A phenylalanine on a short loop, right beside an arginine, marked the site on the target, the bacterial large ribosomal subunit protein uL18. Neighboring strands and loops completed the surface. Every complex described here was modeled, so both structures and binding outcomes are predictions, not measurements.

Target sequence: MSQLPTTKTSTKSELRTRRHARVRSRINGTPERPRLAFSKSNRFVSAQLIDDVAGRTLVAAHGRAEKGAKKQVSLSVQAAAVGKEIAQKAKTAGIKTVVFDRAGFSYEGQVKALADAAREGGLAF

Starting binder, a 75-residue minibinder: DEARRLRNMARMYRTMLDEYLEAVDENGKLSPEEKKDAREEIREARAKLDKYPDDPEVLRKIKNFLEILRLFINQ

A model of the two together, with the target as the first chain:
């Protein structure tokens, strides 16, 4: 019986990440071809390039509020901006090719906007 | 049973939201507008967890939001 960790290094999100990795052995990012992971919520879109070998995020981008704006930008606008930003950060880090992980989302809407923008920014997948 | 498992998960997510709220508020790299939007969504998520602690769709949406909060914290 493995002990459930209670220390700072064993937060609930760390436990969930451990379980997730064991279930999703089919999609693995590497330093040369990291995993492009998409996330969205009611107000935000984000993306990461993940090295699954090291268990480390290499670059990340999240939707930004516009300076001086008092309302959310649409998720599609955020997705396009996040896709552009992730591609720019990947270029700076020397990353050209990724494995796209849709995490069960269909290739429509925000997912497509992000992927299209990332490809336009030079990412191959 | 399934409902009990989901309610346990909801309690875990609620705790994570509380921890991430503190981390968001203390983050020097987030703009005031980003902090405001994150705080509002955290408040909404906590209210939904309290009201629907065993609804799988609510839990899935909150899980996705927690992934985004982790990025805010770890940048």
């Amino acid at each position: 019986m493995s002990q459930l960790p209670t220390t700072k290094t064993s937060t609930k999100s760390e436990l969930r990440t451990r379980r997730h990795a064991r279930v999703r052995s089919r999609i693995n990012g590497t330093p040369e071809r990291p995993r492009l992971a998409f996330s969205k919520s009611n107000r935000f879109v984000s993306a990461q390039l993940i090295d699954d070998v090291a268990g480390r995020t290499l670059v990340a981008a999240h939707g930004r509020a516009e300076k001086g704006a008092k309302k959310q930008v649409s998720l599609s606008v955020q997705a396009a901006a996040v896709g552009k930003e992730i591609a720019q950060k990947a270029k700076t880090a020397g990353i050209k090719t990724v494995v796209f992980d849709r995490a069960g989302f269909s290739y429509e809407g925000q997912v497509k906007a992000l992927a299209d923008a990332a490809r336009e920014g030079g990412l191959a997948f | 049973d399934e409902a009990r498992r989901l309610r346990n998960m909801a309690r875990m997510y609620r705790t994570m939201l509380d921890e991430y709220l503190e981390a968001v508020d203390e983050n020097g790299k987030l703009s005031p507008e980003e902090k405001k939007d994150a705080r509002e969504e955290i408040r909404e998520a906590r209210a939904k967890l309290d009201k629907y602690p065993d609804d799988p769709e609510v839990l899935r949406k909150i899980k996705n939001f927690l992934e985004i909060l982790r990025l805010f914290i770890n940048q």

The binder's second helix lay against the target's Ser41–Phe44 loop and reached Arg64. Its third helix also met that loop and crossed the strands carrying Ser39, Gln48 and His62. All mutations were in the binder, and each variant was made from and compared with the template, the best design up to that point.

The first variant was E33L/R60Q. Glu33, in the second helix, only grazed target Ala65, Glu66 and Gly68, while Arg60, in the third, had no lasting contact. The pair ranked better and became the template. Leu33 packed against target Ala65, Ala69, Lys70 and Lys71, and binder Glu34 gained a hydrogen bond to the Ala65 backbone. Leucine plausibly suits the alanines and lysine stems better than an acid does, though Gln60, still without contacts, may have contributed.

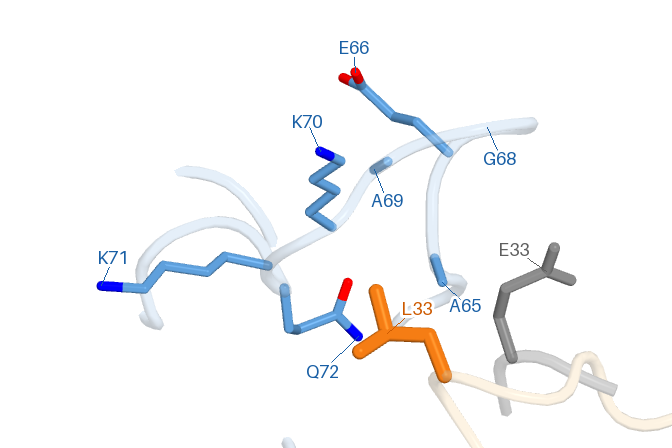
E33L near target Ala65, Ala69, Lys70 and Lys71, with the old side chain gray, the new one orange and target residues blue. Here and below, any dashes link polar atoms that lie close in one sampled model; the text counts only contacts that most of the models share.

E41Q altered a second-helix glutamate that hydrogen-bonded to target Ser41 and the backbone of Asn42 and Arg43, packing against the latter two as well. It was predicted to bind far worse, and no reliable pose emerged. Glutamine is nearly the same size, which suggests that the loop's backbone NH groups need a charged carboxylate with both oxygens accepting bonds.

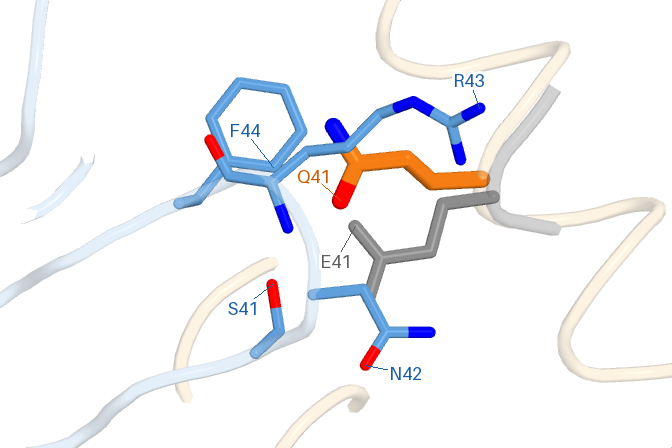
E41Q overlaid on the template's pose, beside target Ser41, Asn42 and Arg43.

E41Y put an aromatic ring in place of the same loop-bound glutamate. This variant ranked far worse and could not be placed with confidence. A bulky phenol probably cannot reproduce the carboxylate's hydrogen bonds.

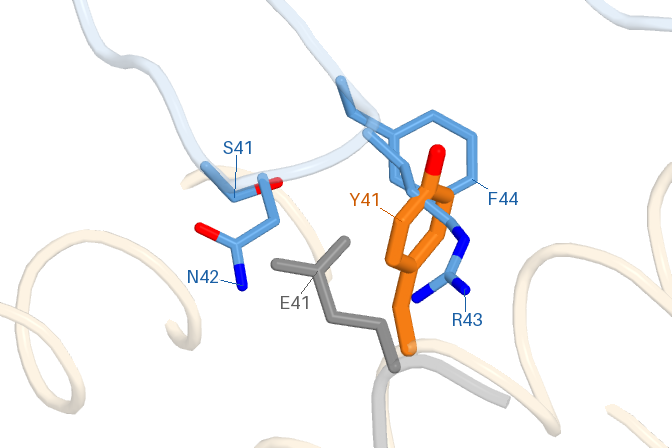
E41Y overlaid on the template's pose, at the target's Ser41–Phe44 loop.

N64Q lengthened a third-helix asparagine that just brushed target Ser39 and Lys40. It was predicted to be helpful and was carried forward. Gln64 packed against Ser39 and Phe105 and hydrogen-bonded to the Lys40 backbone, so the extra methylene apparently brought the amide within reach.

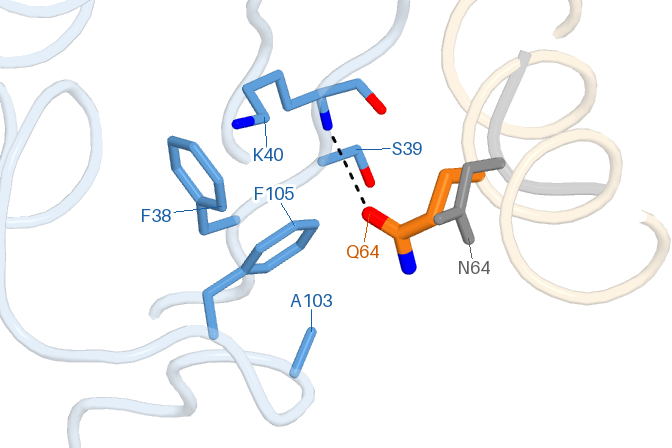
N64Q with target Ser39, Lys40 and Phe105.

E41F/F72M changed both the glutamate at the target's Ser41 loop and a third-helix phenylalanine resting on target Phe44 and His62. Predicted binding was far worse, with no dependable pose. Losing the carboxylate could account for this by itself, and the effect of Met72 could not be separated.

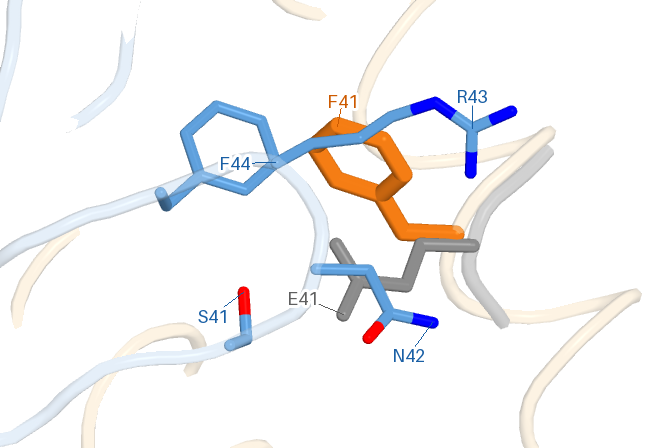
E41F overlaid on the template's pose, next to target Ser41, Asn42 and Arg43.

In F65Y/L71A, both mutations fell in the third helix, where Phe65 touched target Ser41 and Phe44, and Leu71 touched Gln48 and Ala60. The combination ranked far worse and left the pose uncertain. Alanine may have been too small to cover the strands, or tyrosine's hydroxyl may have fitted poorly.

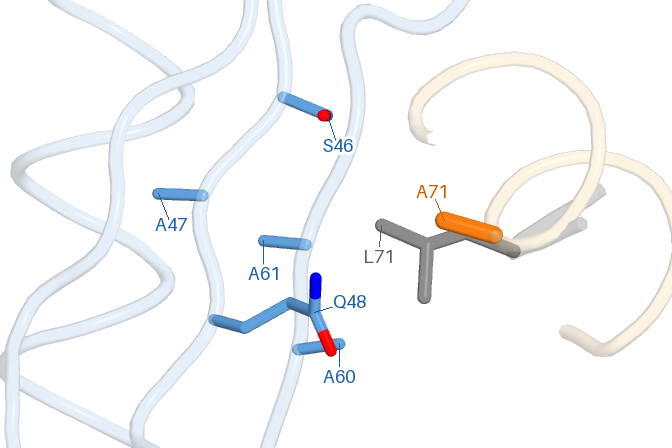
L71A overlaid on the template's pose, facing target Gln48 and Ala60.

L71V shortened that leucine, over target Gln48 and Ala60, by one carbon. The variant was predicted to bind better and took over as template. Val71 kept both contacts and added His62, while binder Ile68 picked up target Ser46. Binder Phe65 lost touch with Phe44, and Gln75 lost a hydrogen bond to target Arg64. A compact branched side chain may let the helix sit closer to the strands.

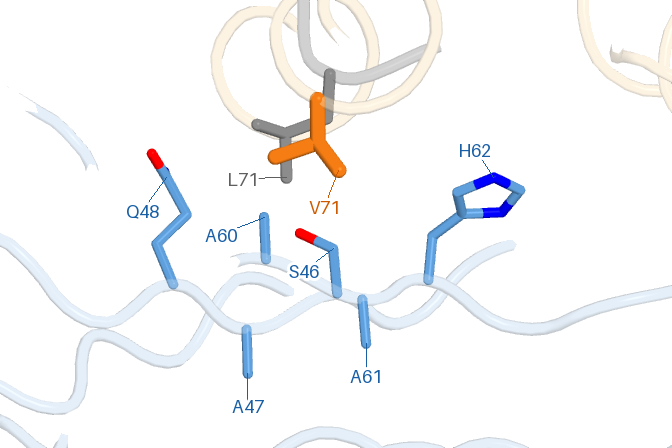
L71V among target Gln48, Ala60 and His62.

K29Q/I68M came next. Lys29, in a binder loop, bonded through its backbone to target Arg64, and Ile68, in the third helix, packed against Ser39, Lys40, Ser41, Phe44 and Ser46. The result ranked far worse. Gln29 kept the backbone bond, but the pose shifted and Met68 lost Lys40 and Ser46. Despite some new contacts elsewhere, binder Gln64 and Glu67 lost their hydrogen bonds to target Lys40 and Gln48. Methionine's shape is the likelier cause, although it was not tested alone.

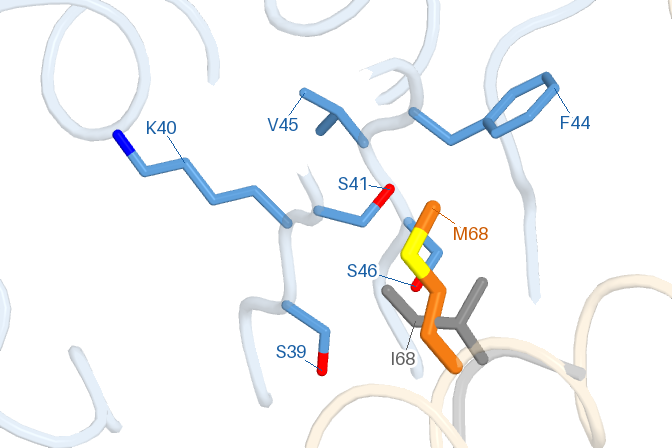
I68M with the template laid onto the variant's pose, near target Ser39, Lys40, Phe44 and Ser46.

E34D shortened a second-helix acid that packed on target Arg64 and Ala65, forming a salt bridge with the former and a hydrogen bond to the latter's backbone. The ranking hardly moved, and the template stayed. Asp34 gave up the salt bridge, and binder Lys29 lost its bond to Arg64, but a new hydrogen bond to target Gln72 may have compensated.

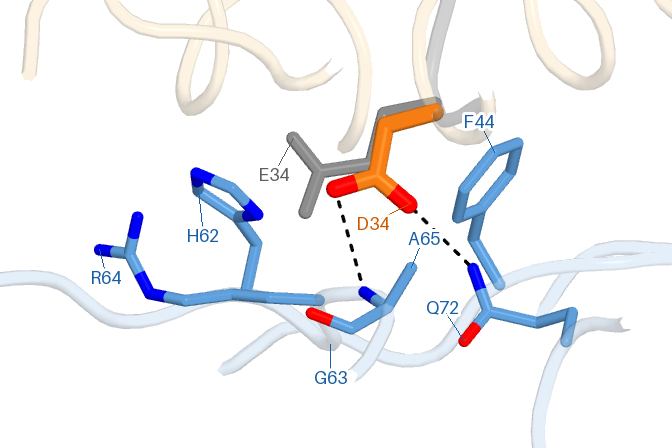
E34D beside target Arg64, Ala65 and Gln72.

E67N replaced the third-helix glutamate that hydrogen-bonded to target Gln48. It was predicted to be harmless, but was not adopted. Asn67 only skimmed Ser39 and Gln48, suggesting that the bond had been worth little.

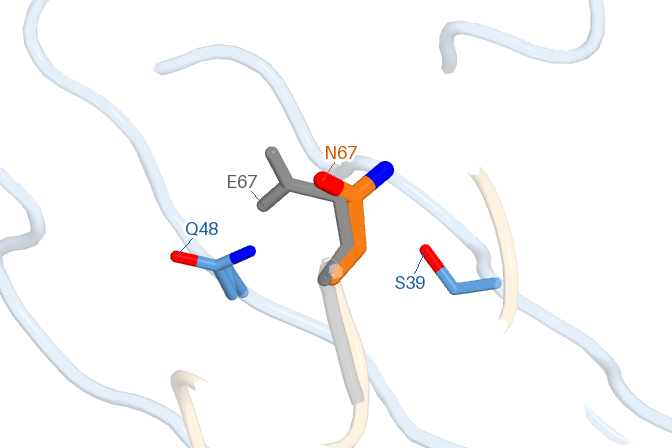
E67N near target Ser39 and Gln48.

D1S/F72M combined a mutation at the N-terminus, which had no steady target contact, with one at the phenylalanine covering target Phe44 and His62. This variant ranked better and became the template. Met72 kept both partners, Ser1 stayed off the interface, and binder Gln75 regained its hydrogen bond to target Arg64. A flexible methionine may settle more easily against the rings, but neither mutation was isolated.

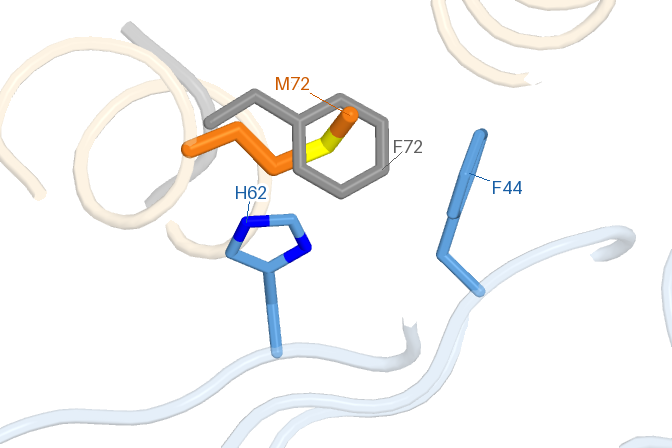
F72M against target Phe44 and His62.

E41I offered a branched hydrocarbon in place of the glutamate bonded to target Ser41, Asn42 and Arg43. It was predicted to be very harmful, and no credible pose was found. Like the other replacements here, it lacked the carboxylate that this loop seems to require.

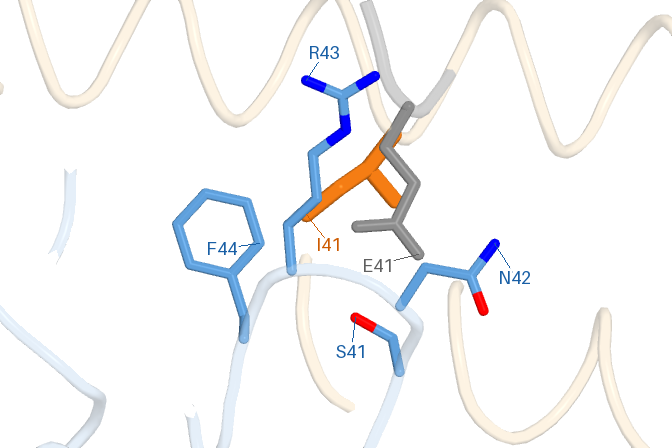
E41I overlaid on the template's pose, by target Ser41, Asn42 and Arg43.

D25K/D37Q removed two acids. Asp25, in the first helix, made no regular contact, whereas Asp37, in the second, formed a salt bridge with target Arg43 and packed on Phe44. Predicted binding was essentially unchanged, so the template was retained. Lys25 remained clear of the target, and Gln37 touched both residues and hydrogen-bonded to Arg43. Binder Glu40 and Glu44 also paired with that arginine, which may make this charge dispensable.

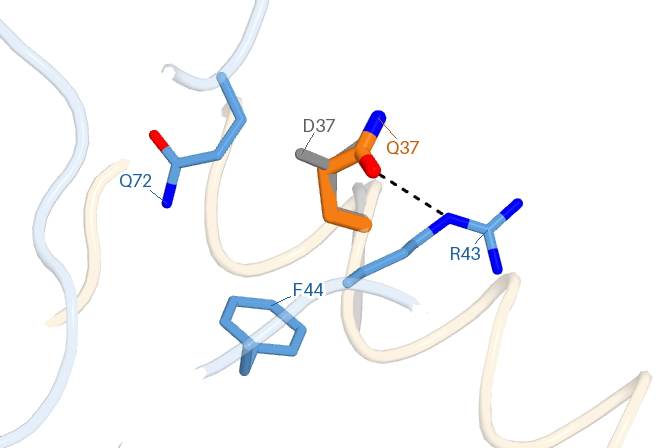
D37Q with target Arg43 and Phe44.

E34L/I68W mutated the acid at target Arg64 and Ala65 along with the isoleucine nestled among Ser39, Phe44 and Ser46. It ranked far worse, without a trustworthy pose. Tryptophan may have overfilled its space, and leucine could not make the acid's polar bonds; either might be responsible.

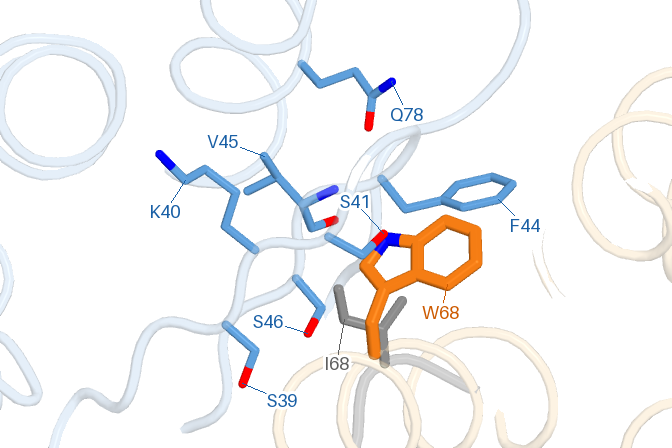
I68W overlaid on the template's pose, among target Ser39, Lys40, Phe44 and Ser46.

E67N was then applied to the template containing Met72, where Glu67 still bonded to target Gln48. It ranked about the same and was left out. Asn67 merely brushed Ser39, again implying that the bond was optional.

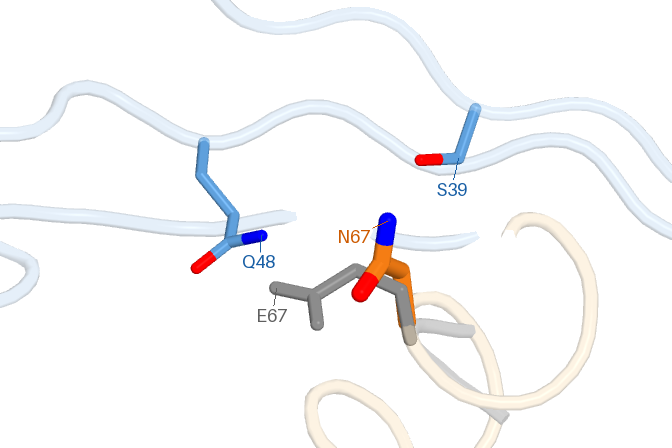
E67N in the Met72 template, with target Ser39 and Gln48.

R5N/I68K changed a first-helix arginine with no persistent contact and the isoleucine packed between target Ser39, Phe44 and Ser46. The variant was predicted to bind far worse and had no well-defined placement. Burying a charge near target Lys40 was probably costly, though an effect of Asn5 could not be excluded.

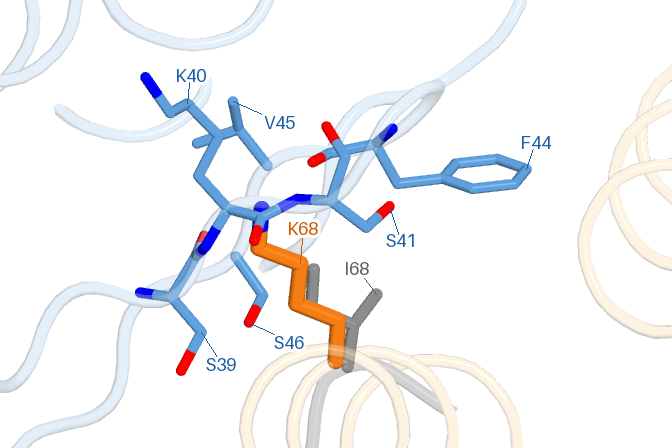
I68K overlaid on the template's pose, near target Ser39, Lys40, Phe44 and Ser46.

The best design overall carried D1S/E33L/R60Q/N64Q/L71V/F72M. It ranked far better than the starting binder, and its interface was predicted with confidence.

Final binder: SEARRLRNMARMYRTMLDEYLEAVDENGKLSPLEKKDAREEIREARAKLDKYPDDPEVLQKIKQFLEILRVMINQ

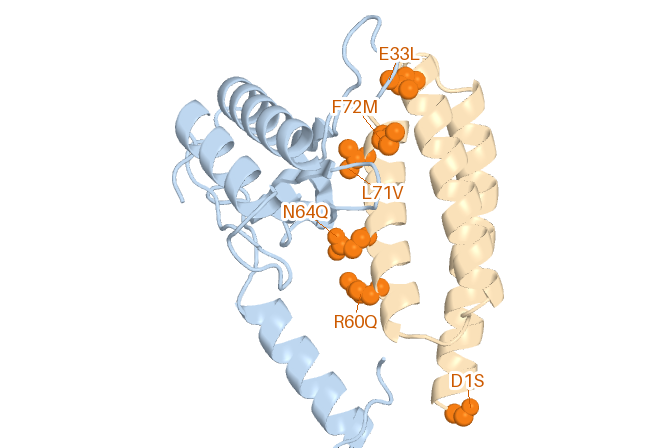
The final complex, with the target pale blue, the binder pale orange and side chains that differ from the start as orange spheres.

For this target, the predictions favored above all a glutamate at binder position 41, bonded to the target's Ser41–Arg43 loop. Even glutamine failed there, as did aromatic and aliphatic replacements. They also favored keeping Ile68 beside target Phe44, since variants with methionine, tryptophan or lysine there ranked far worse, though each carried a second mutation.

Around this core, the models preferred Gln64 reaching the target's Lys40 backbone and a compact Val71 over its strands. Leu33 against the target's Ala65–Lys71 loop and Met72 on Phe44 and His62 were favored as parts of double mutations. The binder's polar positions 34, 37 and 67 accepted the similar residues tried. The changes to avoid were removing the carboxylate at 41, adding length, bulk or charge at 68, and combining Tyr65 with Ala71.